# Substitutions in a nanobody against a RelE/ParE family toxin

The starting design is a 126-residue nanobody, modelled with its CDR2 and CDR3 loops against a type II toxin-antitoxin system RelE/ParE family toxin from Brevundimonas. All structures and outcomes here are computed predictions, with no laboratory measurement behind them.

Target sequence: MNIEFAQRALQDMRAQTDFIAGDKPGAALMVASRIESSIRNLSEFPNLGRAGSRAGTRELRVPKTPFIVVYRIAKSKVVILRIRHAAQNWR

Starting nanobody: QVQLQESGGGLVMTGGSLRLSCAVSGRNIDSYIIAWFRQAPGKEREFVSGMHLKKGWTYSADSVKDRFTISRDKTKNTVYLQMNSLKPEDTAVYYCAALPSSQWGSVRDPSAADYWGQGTQVTVSS

Predicted starting complex, target first:
């Protein structure tokens, strides 16, 4: 299935990578690689994530990181909606 | 470095369709993001749609996401923008641009582009 990003997910990816790179550039690359691998897995296994908090959404935790990919399945594509830090309680 | 050449522009009626092509040549083409921007007279360049060539990821501006589709023919090193349900406000010069693959989060920023094509005119008449 094709992977499409929503605008919020694009912004989330940029913001979270920038935050990590400011302190630990090597760790930022590792986290980015794990997020990428999780998104690639969704193209083959779109139902891999659990049901999300909003109707029609799904959530996949990125292994060995504090990040969660929020997405939905639309026809023949996976739409990445958010890439959120699991410990953060704000939107 | 990469070189970009747009084609496929023209005059079309409201509600019509066009497919733009961006021929990509050079070294390490898959290390780039290809993005379409457009510029109407007297306005700034605005982002339309982009594709990460290695990962196949796409992102489109909300104003066009239901009508425009970005795609790639890897065998021809060509990125396409299929434009359906065209409106007069889509009239612009359309440019393709190449951004470093690390700039996915900045794909909508024209300042992140390393290379630009020459542009192709799209005119949508009523």
């Amino acid at each position: 299935m094709n992977i499409e990003f929503a605008q919020r997910a694009l912004q989330d990816m940029r913001a979270q990578t920038d935050f990590i790179a400011g302190d630990k550039p090597g760790a930022a690359l590792m986290v980015a690689s794990r997020i990428e691998s999780s998104i690639r897995n969704l193209s083959e296994f779109p139902n891999l994530g659990r049901a999300g908090s909003r109707a029609g959404t799904r959530e996949l935790r990125v292994p060995k990181t504090p990040f969660i990919v929020v997405y939905r399945i639309a026809k023949s594509k996976v739409v990445i909606l958010r890439i959120r830090h699991a410990a953060q309680n704000w939107r | 470095q990469v070189q970009l050449q747009e084609s496929g522009g023209g005059l079309v009626m409201t509600g019509g369709s066009l497919r733009l092509s961006c021929a990509v040549s050079g070294r390490n083409i898959d290390s780039y993001i290809i993005a379409w921007f457009r510029q109407a007279p007297g306005k700034e360049r605005e982002f339309v749609s982009g594709m990460h060539l290695k990962k196949g990821w796409t992102y489109s501006a909300d104003s066009v996401k239901d009508r425009f589709t970005i795609s790639r023919d890897k065998t021809k090193n060509t990125v396409y923008l299929q434009m359906n349900s065209l409106k007069p406000e889509d009239t612009a010069v359309y440019y393709c641009a190449a951004l470093p693959s690390s700039q996915w989060g900045s794909v909508r920023d024209p300042s992140a582009a390393d290379y630009w094509g020459q542009g192709t005119q799209v005119t949508v008449s009523s």

Numbering runs sequentially along each chain, without an antibody scheme. In CDR2, Thr58 pairs backbone to backbone with target strand residues Ile3 and Phe5. Its neighbours Trp57 and Tyr59 lie across that strand and the adjoining helical surface, while Lys55 forms a salt bridge with target Glu36. From CDR3, Trp104 and Val107 meet target Leu10.

Each variant is built on the reference, the best design so far, and compared with it. Substitutions are always in the nanobody.

## p.Trp57Phe and p.Asp109Lys

Problem: Trp57 rests on target Ile3, Phe5, Met13, Glu36 and Ile39, while Asp109 in CDR3 has no steady target contact. What follows from a smaller ring and a reversed charge?

Solution: The variant scores far below the reference and has no reliable pose. Blame cannot be assigned to either substitution, and neither is kept.

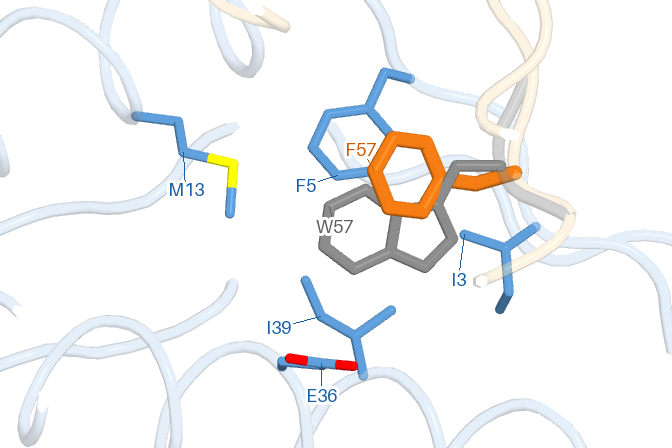
p.Trp57Phe overlaid on the reference pose near target Ile3, Phe5, Met13, Glu36 and Ile39, with the old side chain gray, the new orange and target residues blue. Dashes in these pictures mark polar contacts in a single prediction; the text goes by what most predictions agree on, which may be fewer bonds.

## p.Ser106Trp

Problem: Ser106 in CDR3 only grazes target Arg14. Does a large ring change anything?

Solution: The variant scores level with the reference and is set aside. Trp106 does lie against Arg14, so an added contact need not improve a design.

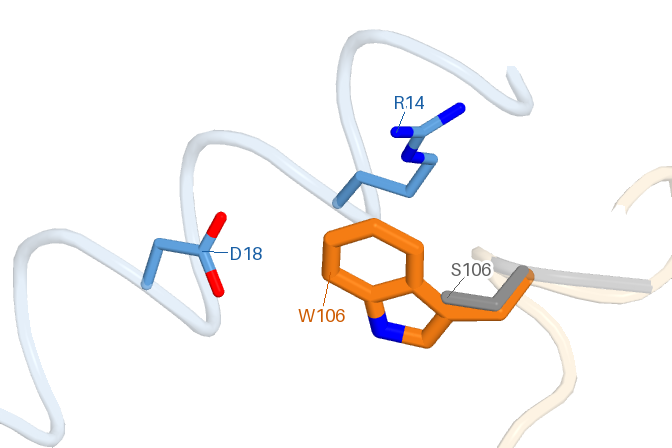
p.Ser106Trp with target Arg14 and Asp18.

## p.Tyr59Phe and p.Arg108Asp

Problem: Tyr59 covers target Phe5, Ala6, Gln7 and Leu10; Arg108 in CDR3 brushes target Gln7, Leu10 and Gln11. What if one loses its hydroxyl and the other turns negative?

Solution: Scoring above the reference, this pair replaces it. Phe59 keeps the tyrosine's contacts, and Asp108 forms a salt bridge with target Arg14. Charge complementarity is a plausible reason, though neither substitution is tested alone.

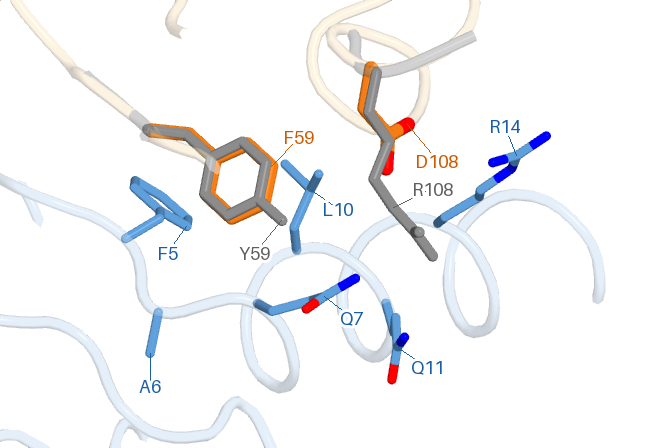
p.Tyr59Phe and p.Arg108Asp with target Phe5, Gln7, Leu10 and Arg14.

## p.Thr58Phe and p.Val107Tyr

Problem: Thr58 pairs with the target strand, and Val107 touches target Leu10. How do aromatics fare at both?

Solution: They score far below the reference and are dropped. Phe58 retains the backbone pairing and meets target Asn2 and Glu4, but loses a further hydrogen bond to the Ile3 backbone. Tyr107 still touches Leu10. The lost bond or the added bulk could be responsible.

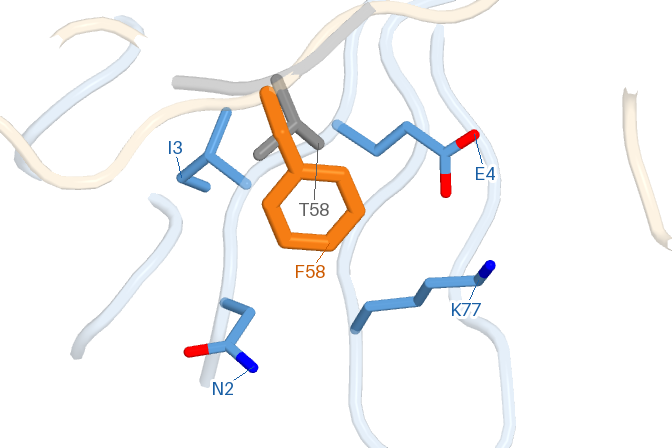
p.Thr58Phe with target Asn2, Ile3 and Glu4.

## p.Phe59Pro and p.Gly105Asn

Problem: Phe59 spans target Phe5, Ala6, Gln7 and Leu10, while Gly105 in CDR3 skims target Leu10 and Arg14. What do proline and asparagine bring?

Solution: The pair is discarded, scoring far below the reference. Pro59 holds only Leu10, while Asn105 gains target Met13 and Arg14, with a backbone hydrogen bond to the latter. Proline, which lacks an aromatic face and suits strands poorly, is the likelier cause, but it is not isolated.

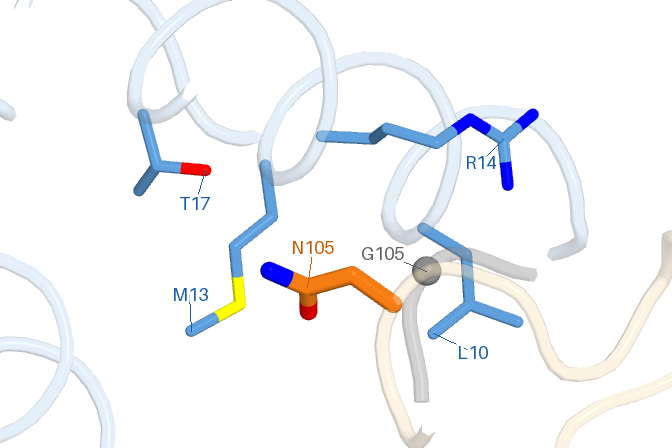
p.Gly105Asn with target Leu10, Met13 and Arg14.

## p.Trp57Phe

Problem: Trp57 reaches from target Ile3 and Phe5 to Met13, Glu36 and Ile39. What does phenylalanine do by itself?

Solution: It scores about even with the reference, which stays. Phe57 keeps Ile3, Phe5 and Glu36, apparently enough. This casts suspicion on p.Asp109Lys in the first variant, although the background has since changed.

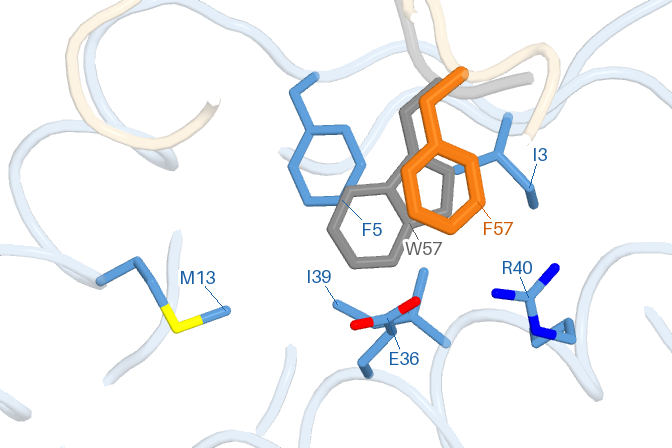
p.Trp57Phe with target Ile3, Phe5, Met13, Glu36 and Ile39.

## p.Phe59Asp

Problem: Phe59 lies over target Phe5, Ala6, Gln7 and Leu10. How does a carboxylate compare?

Solution: Aspartate scores far below the reference, yields no dependable pose and is dropped. Burying a charge against this largely nonpolar patch is probably costly.

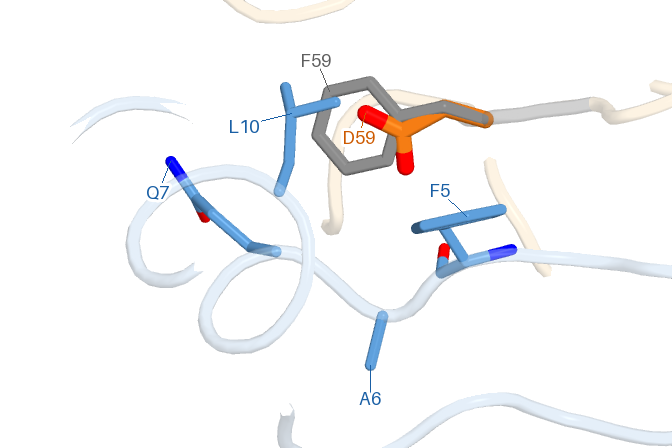
p.Phe59Asp overlaid on the reference pose near target Phe5, Ala6, Gln7 and Leu10.

## p.Val107Met

Problem: Val107 sits against target Leu10. Does a longer, flexible side chain matter?

Solution: The variant scores much like the reference, so valine stays. Met107 hardly reaches Leu10, suggesting that this contact contributes little.

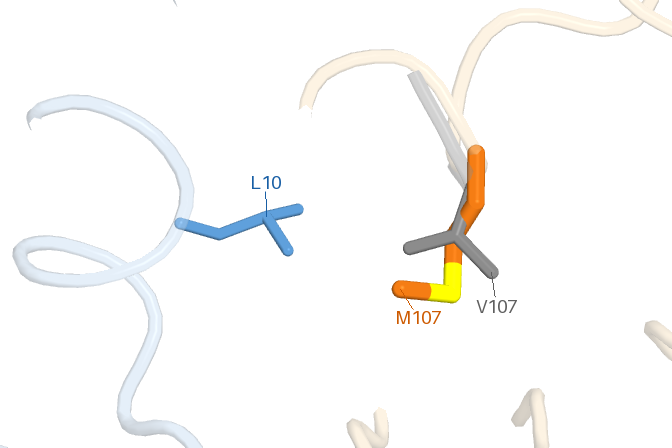
p.Val107Met with target Leu10.

## p.Trp57Ile

Problem: Trp57 covers target Ile3, Phe5, Met13, Glu36 and Ile39. What happens with a branched aliphatic residue?

Solution: Isoleucine scores below the reference and is not kept. It reaches only Ile3 and Phe5. Nanobody Ser60 and Asp108 newly meet target Glu4 and Gln7, respectively, but apparently cannot offset the lost helix contacts.

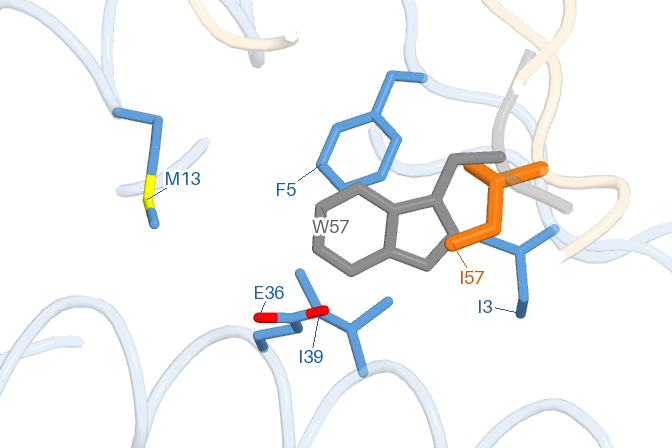
p.Trp57Ile with target Ile3, Phe5, Met13, Glu36 and Ile39.

## p.Lys55His and p.Trp57Ile

Problem: Lys55 forms a salt bridge with target Glu36, and Trp57 spans the target's strand and helices. How do histidine and isoleucine fare together?

Solution: This combination scores below the reference, which stands. His55 trades the bridge for packing and a hydrogen bond with target Arg40, and nanobody Trp104 shifts from target Leu10 to Glu36. Ile57 again holds only Ile3 and Phe5, which may be explanation enough.

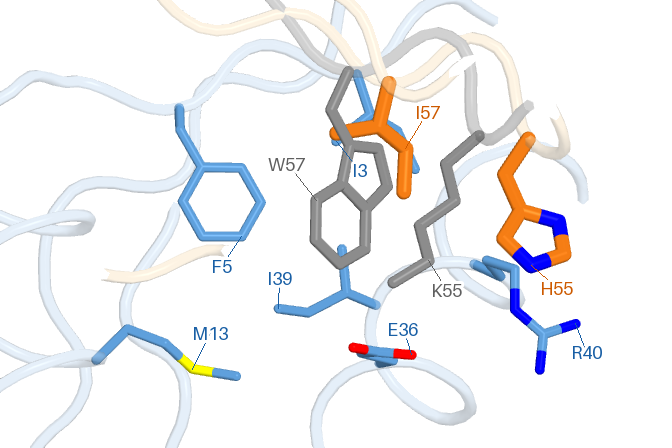
p.Lys55His and p.Trp57Ile with target Ile3, Phe5, Glu36 and Arg40.

## p.Trp104Tyr

Problem: Trp104 leans on target Phe5 and Leu10. What does a phenol ring do here?

Solution: Scoring on a par with the reference, it is not adopted. Tyr104 instead touches and hydrogen-bonds to target Glu36, perhaps an even trade for the nonpolar contacts.

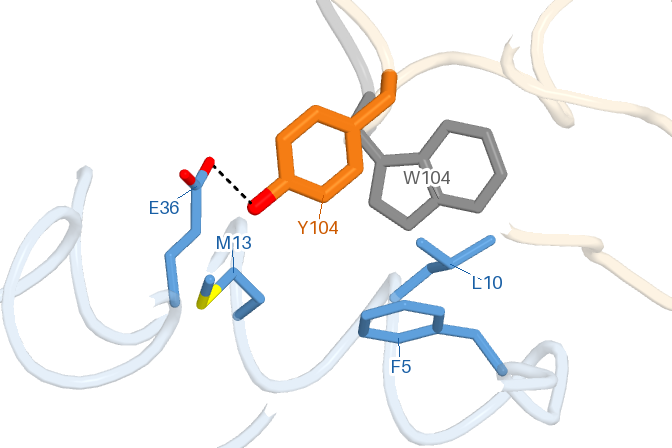
p.Trp104Tyr with target Phe5, Leu10, Met13 and Glu36.

## p.Trp57Val

Problem: Trp57 contacts target Ile3, Phe5, Met13, Glu36 and Ile39. Where does valine land?

Solution: It scores below the reference, so tryptophan remains. Val57 touches only Ile3 and Phe5, and nanobody Lys55 loses its salt bridge. Nanobody Thr58 and Ser60 gain contact with target Glu4, and Phe47 with target Gln7, but short reach again seems the problem.

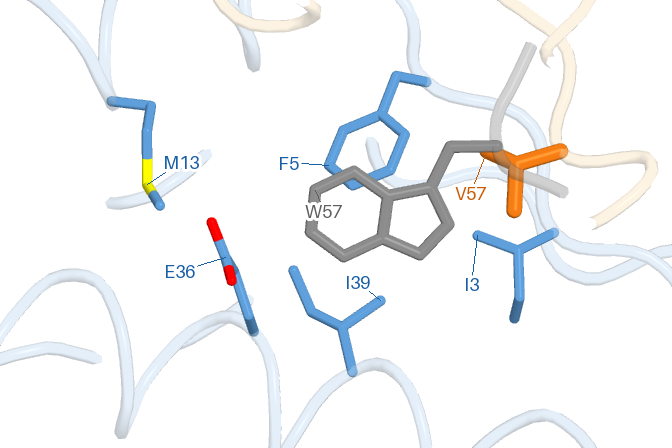
p.Trp57Val with target Ile3, Phe5, Met13, Glu36 and Ile39.

## p.Gly105Pro

Problem: Gly105 makes glancing contact with target Leu10 and Arg14. What comes of restricting its backbone with proline?

Solution: The variant scores above the reference and takes its place. Pro105 nestles against target Met13 and Arg14, with a backbone hydrogen bond to Arg14. Nanobody Phe47 gains target Gln7, while Val107 releases Leu10. Added packing and a stiffer loop may both help. Asn105 makes similar contacts, so Pro59 may have masked a benefit in that variant.

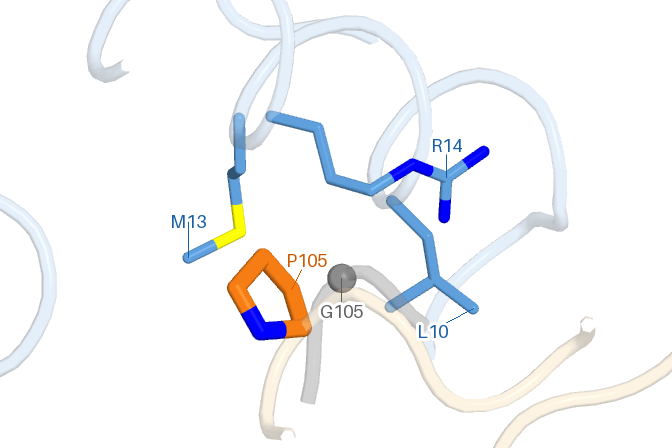
p.Gly105Pro with target Leu10, Met13 and Arg14.

## p.His52Asp

Problem: His52 in CDR2 has no lasting contact with the target. What does aspartate do there?

Solution: It scores above the reference and is carried forward. Asp52 makes no steady contact either. In CDR3, Trp104 gains target Met13, Val107 and Asp108 gain Leu10, and Pro105 stops packing on Arg14. The effect may be indirect; the contacts do not establish why.

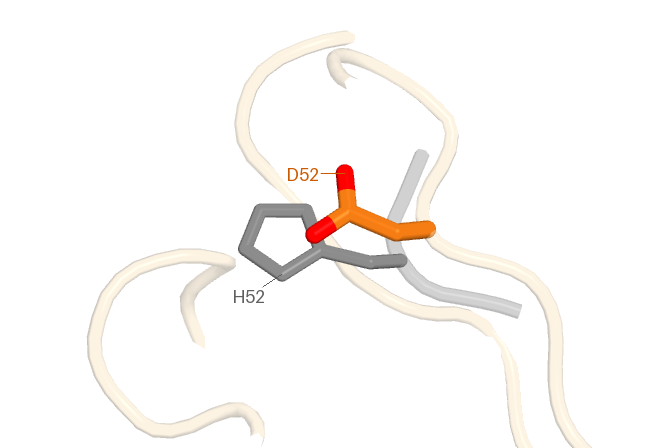
p.His52Asp, with no target residue near enough to draw.

## p.Trp57Lys

Problem: Trp57 now meets target Ile3, Phe5, Glu36, Ile39 and Arg40. How does a long, positive side chain fare?

Solution: Lysine scores far below the reference, with no trustworthy pose, and is dropped. Although Glu36 offers an opposite charge, the nonpolar residues and positive Arg40 probably make poor neighbours.

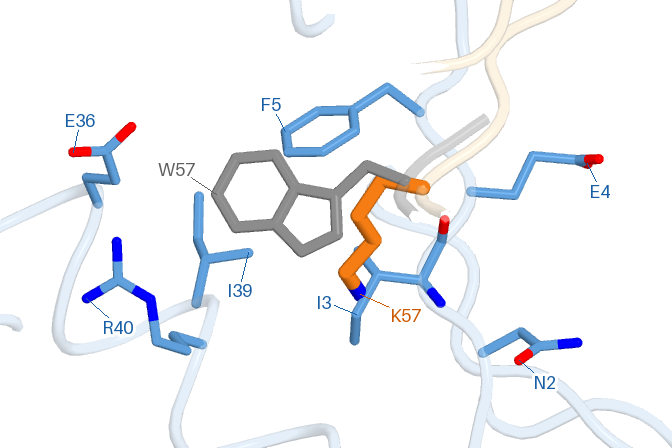
p.Trp57Lys overlaid on the reference pose near target Ile3, Phe5, Glu36, Ile39 and Arg40.

## p.Phe59Gln

Problem: Phe59 now rests on target Phe5 and Leu10. What about a polar but uncharged residue?

Solution: Glutamine is discarded: it scores far below the reference and leaves the pose uncertain. Taken with aspartate, this suggests that losing the aromatic surface is costly even without a charge.

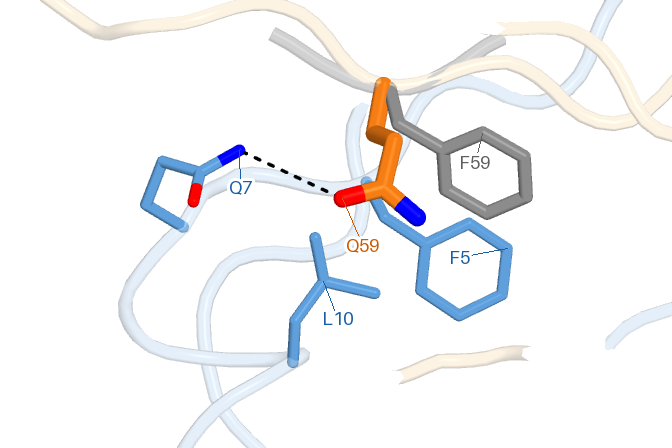
p.Phe59Gln with target Phe5, Gln7 and Leu10.

## p.Trp57Leu

Problem: Trp57 links target Ile3 and Phe5 with Glu36, Ile39 and Arg40. How does leucine compare?

Solution: The variant scores below the reference and is not retained. Leu57 holds only Ile3 and Phe5. Nanobody Thr58 gains a hydrogen bond to target Glu4, while Asp108 loses Leu10. As with isoleucine and valine, hydrophobicity without a broad ring appears insufficient.

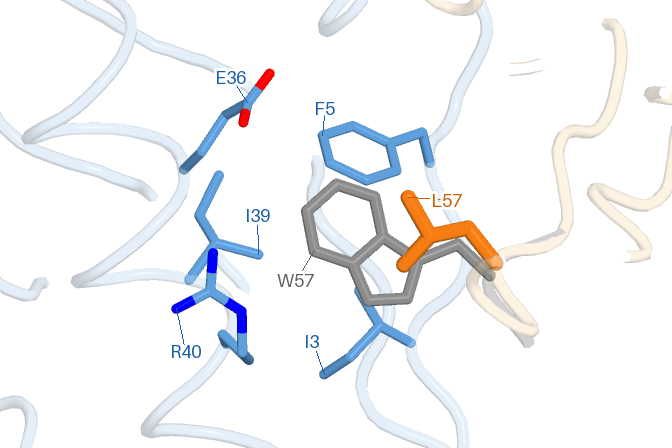
p.Trp57Leu with target Ile3, Phe5, Glu36, Ile39 and Arg40.

## p.Gly56Ala

Problem: Gly56 in CDR2 just brushes target Ile3. Does a methyl group make a difference?

Solution: Alanine scores roughly level with the reference, so glycine stays. The contact remains marginal, and the methyl seems to add little.

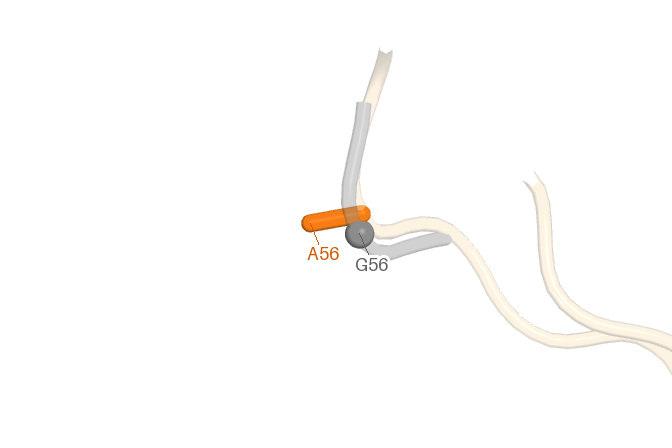
p.Gly56Ala, with no target residue near enough to draw.

## The resulting design and what the target wants

The best design carries p.His52Asp, p.Tyr59Phe, p.Gly105Pro and p.Arg108Asp. It scores far above the start, with a confidently predicted interface.

Final nanobody: QVQLQESGGGLVMTGGSLRLSCAVSGRNIDSYIIAWFRQAPGKEREFVSGMDLKKGWTFSADSVKDRFTISRDKTKNTVYLQMNSLKPEDTAVYYCAALPSSQWPSVDDPSAADYWGQGTQVTVSS

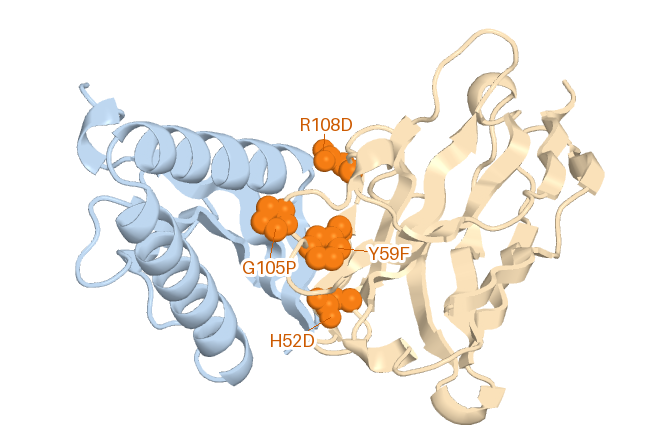
The whole final complex, with the target pale blue, the nanobody pale orange and side chains that differ from the start as orange spheres.

The predictions favor backbone pairing along the target's strand, flanked by aromatic rings. Nanobody Thr58 pairs with target Ile3 and Phe5, and framework Ser60 extends the pairing to Phe5 and Gln7, with Phe47 also resting on Gln7. Nanobody position 57 does best with tryptophan or phenylalanine, reaching from the strand to target Glu36. Position 59 suits phenylalanine or tyrosine over target Phe5 and Leu10.

In CDR3, the models favor proline at 105 against target Met13 and accept tryptophan or tyrosine at 104. The best design also has Asp108 opposite target Arg14, adopted together with Phe59, and Asp52, whose benefit is unexplained. The single substitutions tried at nanobody positions 56, 106 and 107 change little.

The predictions argue against aliphatic residues or lysine at 57, and against aspartate or glutamine at 59. Pro59, Lys109 and the Phe58 and Tyr107 pair also warrant caution, though each appears only in a double substitution.